# Nanobody mutations at the surface of a putative pre-16S rRNA nuclease

The target is a bacterial putative pre-16S rRNA nuclease.

Target sequence: MRILALDLGEKRIGLAISDETQTIARGLHVHIRRSLERDLEYLKGVVKAEEVELVVVGLPVNMDGTLGPKAQEAFAFQRQLNEELKVPVEVFDERLTTAEAERVLLEADLSRQKRKGLRDQLAAVLILQGYLDRRRRSTVS

Starting nanobody, numbered sequentially along the chain: QVQLVESGGGLVQAGGSLRLSCAASGSTINKFQKGWYRQAPGKQRELVAAIISHGIIFYADSVKGRFTLSRDNAKNTVYLQMNSLKPEDTAVYYCNVESPKTYWGQGTQVTVSS

Here is the predicted structure of the unmutated complex.
């Protein structure tokens, strides 16, 4: 089973997916937003096709750590997904992305060309890799 | 299934304090995202405070420094301590848990008189 991460934008949703061991994140797709209904229908299809067991939504808090309009929208989207998907949906603080997430991407022996391809989806990859790394630290002790 | 029961609402004068409680039953909510929302008449429901699954706590800008979210895992309960209350804080307050499903309490009225 895999973990899917979402980077919510005004016009686009960036998608990243884990491997089946839930260790490494990779870019999956950039979805062009249409309507809430169409966006949810698309995501339901991805969850089924990729055998996703958990969805992670990036949380864009203000610089001072408070919840602004974008963070409020992210929480609202999470609730919409919880109503429509049959899998848990969590939020992840985008400020928790670490040098470890960036290091793992470089250690995956990715060429400069592959790293260029990942830039189009990098925000979602960083969210997911940060999430996976924190889960691993929680279970390793 | 999770059931959420809120308490602690009421009428208070501006500058006063209230403590809201949300007791969960059916299953533990310890690892789940927990939050408090509010809805004033004619307005959309607004997230006031949340604790996400990693334990980080966030507040809306309008309440930061005045409201404190806390939890008691042994009692399966989440709290909202509301200090320095203003008439603008008048709303129905809802407890929320995000797990495989979204759960809401029934709401508790908070009224702050000037």
């Amino acid at each position: 089973m895999r973990i899917l991460a979402l980077d919510l934008g005004e016009k686009r949703i960036g998608l990243a997916i884990s491997d089946e061991t839930q260790t490494i994140a990779r870019g999956l797709h950039v979805h062009i937003r249409r309507s809430l209904e169409r966006d949810l229908e698309y995501l339901k299809g991805v969850v089924k096709a990729e055998e996703v067991e958990l969805v992670v939504v990036g949380l864009p808090v203000n610089m001072d750590g408070t919840l602004g309009p974008k963070a409020q929208e992210a929480f609202a989207f999470q609730r919409q997904l919880n109503e429509e998907l049959k899998v848990p949906v969590e939020v992840f603080d985008e400020r928790l992305t670490t040098a470890e997430a960036e290091r793992v991407l470089l250690e995956a022996d990715l060429s400069r060309q592959k790293r260029k391809g990942l830039r189009d989806q990098l925000a979602a990859v960083l969210i997911l890799q940060g999430y996976l790394d924190r889960r691993r630290r929680s279970t390793v002790s | 299934q999770v059931q959420l029961v809120e308490s602690g609402g009421g009428l208070v004068q501006a500058g006063g304090s209230l403590r809201l409680s949300c007791a969960a039953s059916g299953s533990t909510i310890n690892k789940f995202q927990k939050g408090w929302y509010r809805q004033a008449p004619g307005k959309q429901r607004e997230l006031v405070a949340a604790i996400i699954s990693h334990g980080i706590i966030f507040y809306a800008d309008s309440v930061k420094g005045r409201f404190t979210l806390s939890r008691d895992n042994a009692k399966n309960t989440v709290y909202l301590q509301m200090n320095s209350l203003k008439p603008e804080d008048t709303a129905v307050y809802y407890c929320n848990v995000e797990s495989p499903k979204t759960y809401w309490g029934q709401g508790t009225q908070v009224t702050v008189s000037s």

All structures and outcomes here come from computational prediction, and none has been tested experimentally.

## The face around target F75 and its borders

The first step applies Q33->D + I56->S to the starting nanobody, which serves as the template, the best design so far. Its Q33 packs against target F75 and hydrogen-bonds to Q78, while its I56 rests on target L96. The variant ranks far worse and cannot be placed reliably on the target. Both side chains become shorter and may no longer reach their partners, although their effects cannot be separated.

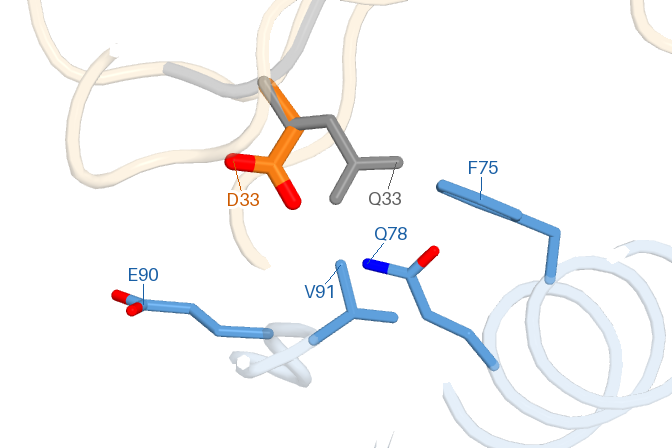
Q33->D on the template's pose near target F75, Q78, E90 and V91, with the old side chain gray, the new one orange and target residues blue. Only one of the repeated predictions is pictured each time, with dashes for its possible hydrogen bonds; only those that persist from model to model count as bonds in the text.

Step 2, S99->T + P100->T, alters two CDR3 residues that only graze target N82 and P88, and in the case of P100 also V87. The ranking is essentially unchanged, so the template stays. The backbone of T99 hydrogen-bonds to N82 and T100 packs on P88, while nanobody H54 leaves target F92. These peripheral exchanges appear to matter little or to cancel.

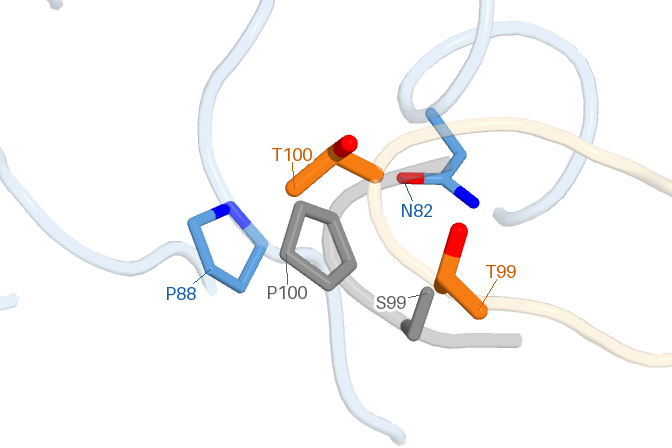
S99->T + P100->T beside target N82 and P88.

In step 3, G55->D + I56->R replaces a CDR2 glycine with no stable target contact and the isoleucine that lies on target L96. The pair is predicted to diminish binding sharply, and no dependable pose emerges. Losing glycine may strain the loop, or arginine may be unsuited to this patch.

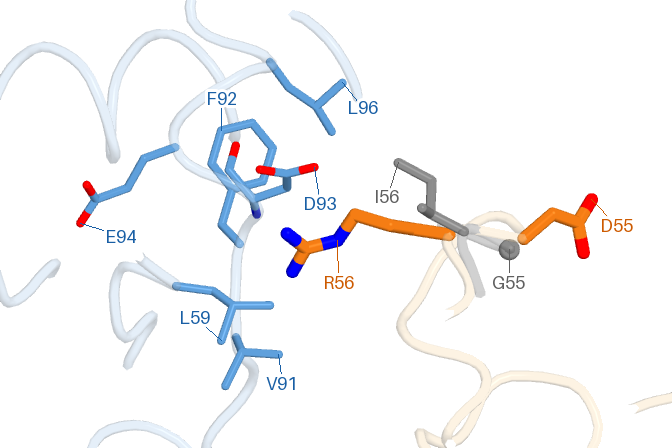
G55->D + I56->R on the template's pose, near target L59, V91 to E94, and L96.

Step 4 introduces A50->K + F58->W. Nanobody A50 sits against target F75, and F58 covers target L59, V61, L67 and D93. This design ranks much worse, with no convincing arrangement of the two proteins. A long, charged lysine is probably hard to accommodate against a phenyl ring, and the larger tryptophan may add crowding.

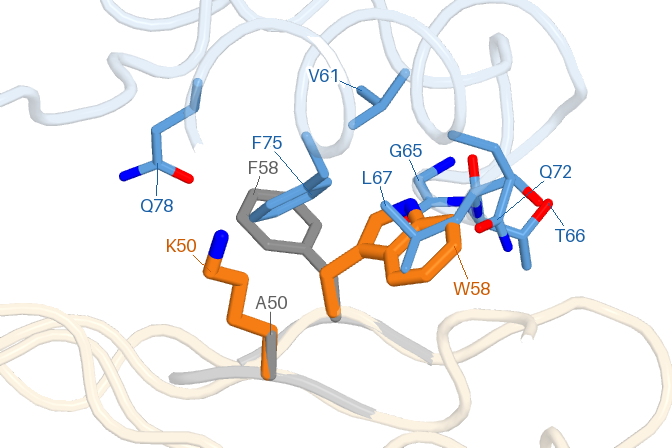
A50->K + F58->W on the template's pose, among target residues including V61, L67 and F75.

## The CDR2 tip and the CDR3 edge

Step 5 combines H54->L + S99->T, where the histidine packs on target F92 and the serine brushes target N82 and P88. The result ranks worse. L54 lies against target R134, T99 again forms its backbone bond to N82, and nanobody A50 loses target F75. Since T99 was tolerated in step 2, leucine is the likelier cause, perhaps because it lacks histidine's flat, polar ring.

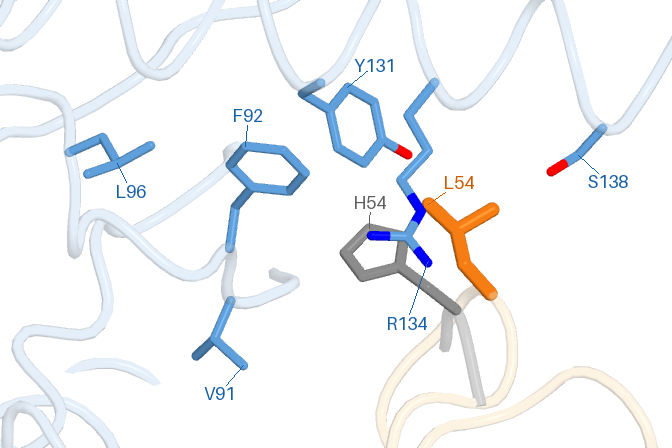
H54->L with target residues including F92, Y131 and R134.

H54->L + P100->F, in step 6, changes the same F92-facing histidine along with the proline that skims target N82, V87 and P88. Predicted binding is greatly diminished. L54 hardly reaches target R134, and F100 hardly reaches N82. Both hydrophobic groups thus seem to find little surface to bury against.

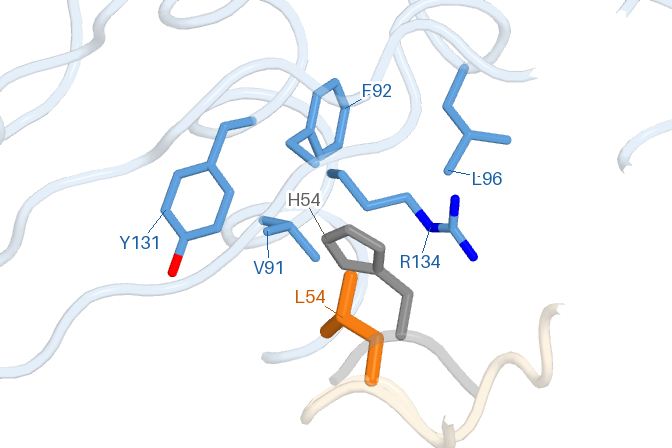
H54->L near target V91, F92, L96, Y131 and R134.

Step 7 makes E98->M + K101->R in CDR3. E98 packs on target Q78 and R79 and hydrogen-bonds to N82, whereas K101 has no lasting contact. The mutations are predicted to boost binding, and this variant becomes the template. M98 packs on all three helix residues, while R101 only brushes N82. Nanobody D61 gains a backbone bond to target L67, although Q33 and A50 lose their packing on target F75, and H54 on F92. Flexible methionine may cover the helix without the cost of partly burying a charge, but its contribution is not isolated.

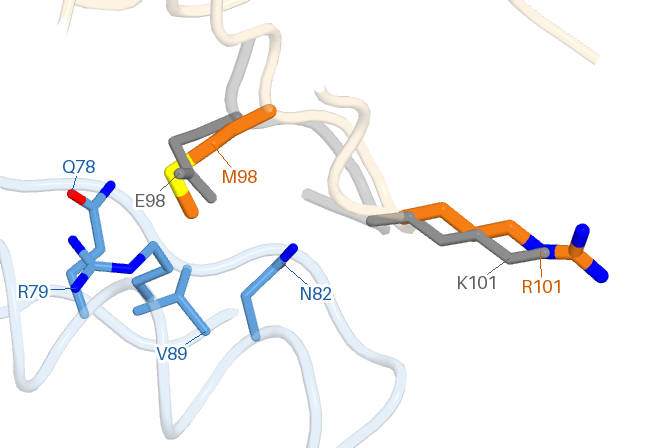
E98->M + K101->R beside target Q78, R79, N82 and V89.

In this template, nanobody Y59 shares a backbone hydrogen bond with target L67, and T102 hydrogen-bonds to target N82 and E83. Step 8 changes both through Y59->I + T102->I. The ranking is far worse, and the binding mode becomes uncertain. Isoleucine lacks threonine's hydroxyl, and at position 59 it could disturb the local backbone, so either mutation may be responsible.

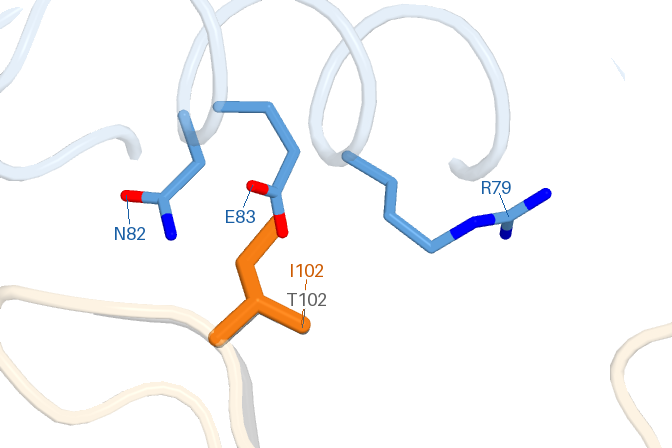
T102->I on the template's pose, near target R79, N82 and E83.

Step 9 is I56->E + P100->T. By now nanobody I56 only grazes target R134, and P100 makes similarly faint contact with target N82 and P88. The design ranks better and takes over as the template, carrying M98 and R101 with it. E56 forms a salt bridge with R134, while T100 remains marginal at N82. Charge pairing is the likelier source of the gain, and it would fit the poor showing of the serine and arginine variants, neither of which offers a negative charge at 56.

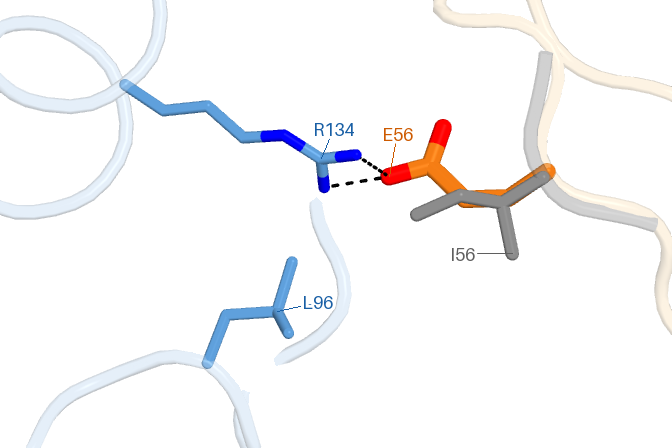
I56->E with target L96 and R134.

Step 10 tests S99->D + T102->I. The backbone of S99 now hydrogen-bonds to target N82, which T102 touches only lightly. Binding is predicted to diminish severely, and the complex has no trustworthy pose. Aspartate could be repelled by target E83, but I102 also featured in the loss at step 8 and is equally suspect.

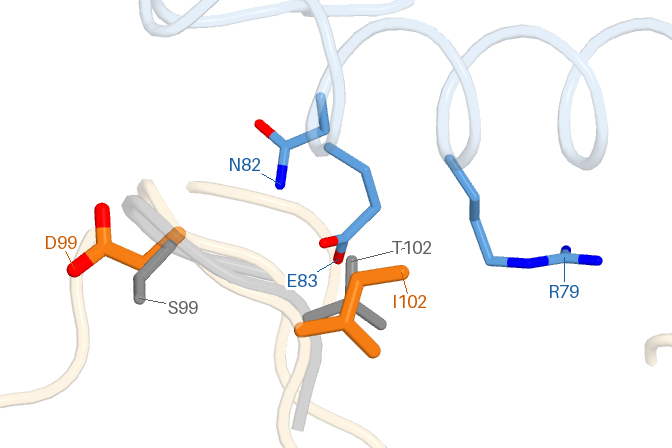
S99->D + T102->I on the template's pose, near target R79, N82 and E83.

## The target's strands and neighbouring surfaces

Step 11, I52->L + S99->T, changes an isoleucine packed on target F75 and V91 and the serine whose backbone bonds to N82. It ranks about level with the template, which is retained. L52 keeps both partners, suggesting that this hydrophobic site accepts either isomer, while T99 only skims N82. Nanobody S53 releases target E90, H54 trades packing on target Y131 for a hydrogen bond to R134, and T100 gains target P88.

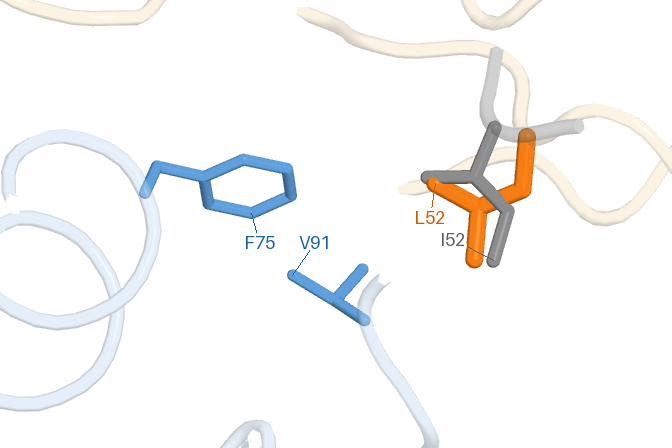
I52->L against target F75 and V91.

Nanobody S53 packs on and hydrogen-bonds to target E90, and Y59 holds the backbone link to target L67. With S53->N + Y59->M in step 12, the design ranks far worse and has no well-defined pose. The E90 bond was lost harmlessly in step 11, so asparagine's extra bulk or the removal of tyrosine is a more plausible explanation.

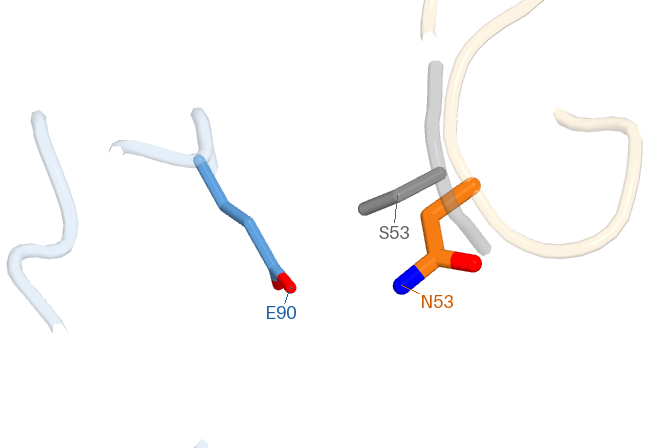
S53->N on the template's pose, beside target E90.

Step 13 brings in Y59->W + T102->Y, replacing the backbone partner of target L67 and a threonine in faint contact with target N82. A large fall in binding is predicted. The nanobody shifts, and neither new residue keeps a stable contact. Its Y37 also stops packing on target R79, and S53 leaves target E90. The larger rings may be incompatible with the original orientation.

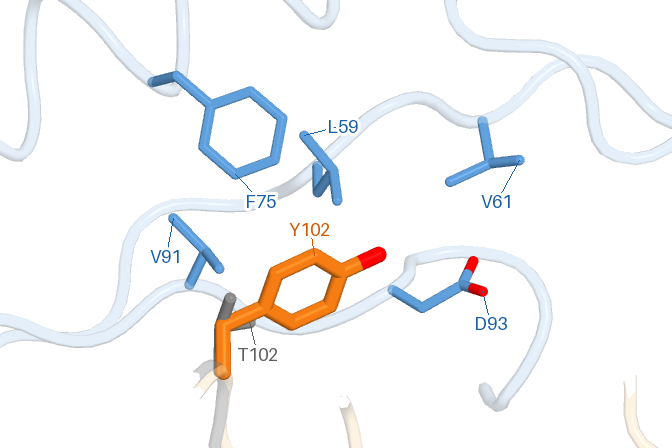
T102->Y with the old binder laid onto the new pose, and target L59, V61, F75, V91 and D93 drawn.

In step 14, F58->V + S99->A shrinks the ring covering target L59, V61, L67 and D93, together with the serine bonded through its backbone to N82. Predicted binding scarcely changes, and the template stands. V58 retains only L67, and A99 grazes N82 and P88. Other CDR2 residues may compensate: the S53 hydrogen bond moves from target E90 to the V91 backbone, H54 packs on target F92, and E56 packs on target D93.

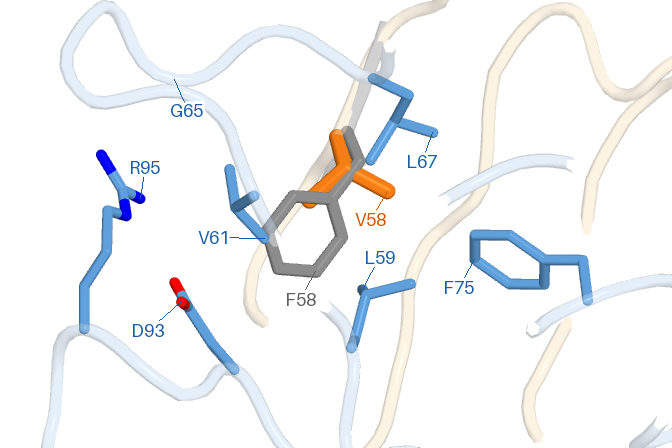
F58->V among target residues including L59, V61, L67 and D93.

Step 15 pairs S53->K + F58->I, changing the serine bonded to target E90 and the same broadly packed phenylalanine. The variant ranks much worse. K53 nevertheless forms a salt bridge with E90, and I58 keeps target L67 just as valine did, while nanobody H54 loses target Y131. The contacts do not readily explain so large a drop, and a new charge pair is evidently no guarantee of a better prediction.

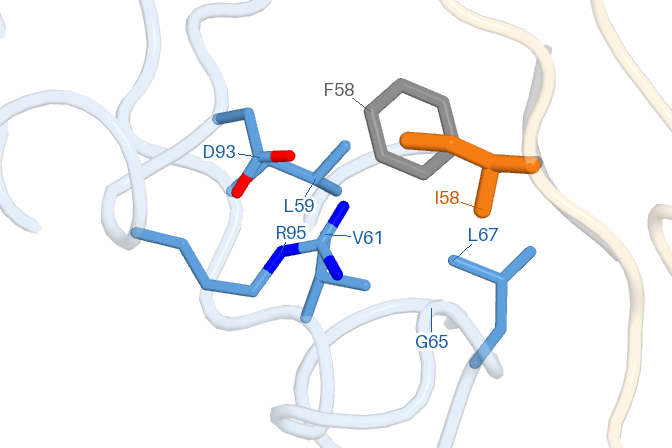
F58->I among target residues including L59, V61, L67 and D93.

Step 16 applies M98->F + R101->E to the methionine packed on target Q78, R79 and N82 and the arginine that brushes N82. These mutations are predicted to diminish binding. Both new residues keep the same partners, but nanobody Y37 loses its hydrogen bond and packing with target R79, and S99 loses its bond to N82. The rigid ring may displace its neighbours, or the charge reversal may be unfavourable near target E83.

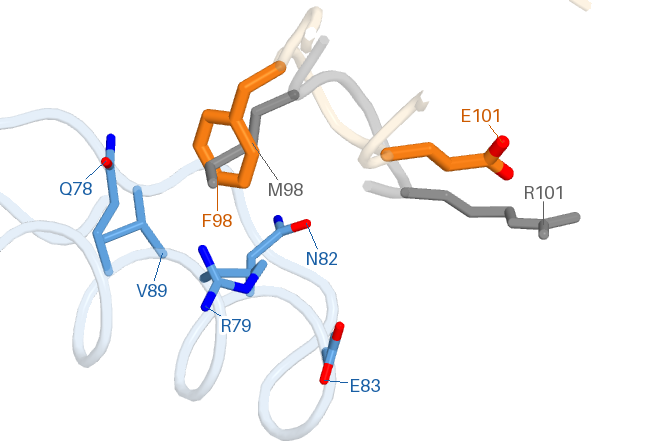
M98->F + R101->E beside target Q78, R79, N82, E83 and V89.

## The interface as a whole

The best design is the template from step 9, with I56->E + E98->M + P100->T + K101->R. It ranks far better than the starting nanobody, and its interface is predicted with confidence.

Final sequence: QVQLVESGGGLVQAGGSLRLSCAASGSTINKFQKGWYRQAPGKQRELVAAIISHGEIFYADSVKGRFTLSRDNAKNTVYLQMNSLKPEDTAVYYCNVMSTRTYWGQGTQVTVSS

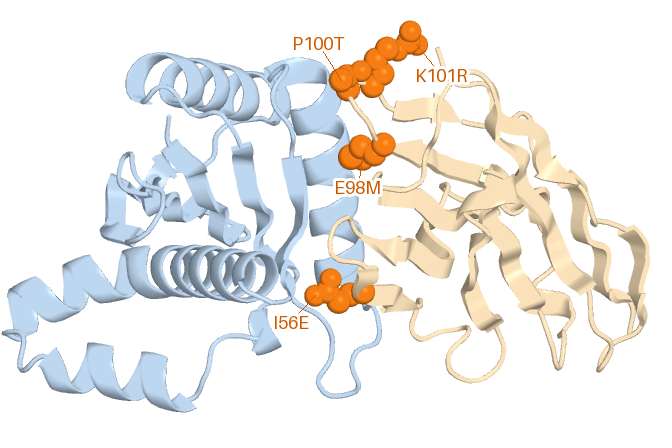
The final complex, with the target pale blue, the nanobody pale orange and the side chains that differ from the start as orange spheres.

The predictions favour a hydrophobic centre, with nanobody L47, a small A50 and isoleucine or leucine at 52 around target F75. F58 covers the patch by target L67, although valine is tolerated there alongside A99. Along the target helix, the preferred design has Q33 bonding to Q78, aromatic Y37 and W104 against R79, and a flexible, nonpolar methionine at 98, accompanied by R101. At the borders, it has an acidic residue at 56 facing target R134, a small serine at 53 beside target E90 and histidine at 54 against target Y131. Nanobody Y59 and D61 bond to the backbone of target L67, and nanobody K64 pairs with target D64. Small, uncharged residues suit position 99.

The predictions argue against replacing Y59 or T102, enlarging S53, placing leucine at 54, or introducing charge at 33 or 50 beside target F75. Because every step changes two residues, these cautions rest on pairs, and they carry most weight where a position fares poorly with several different partners.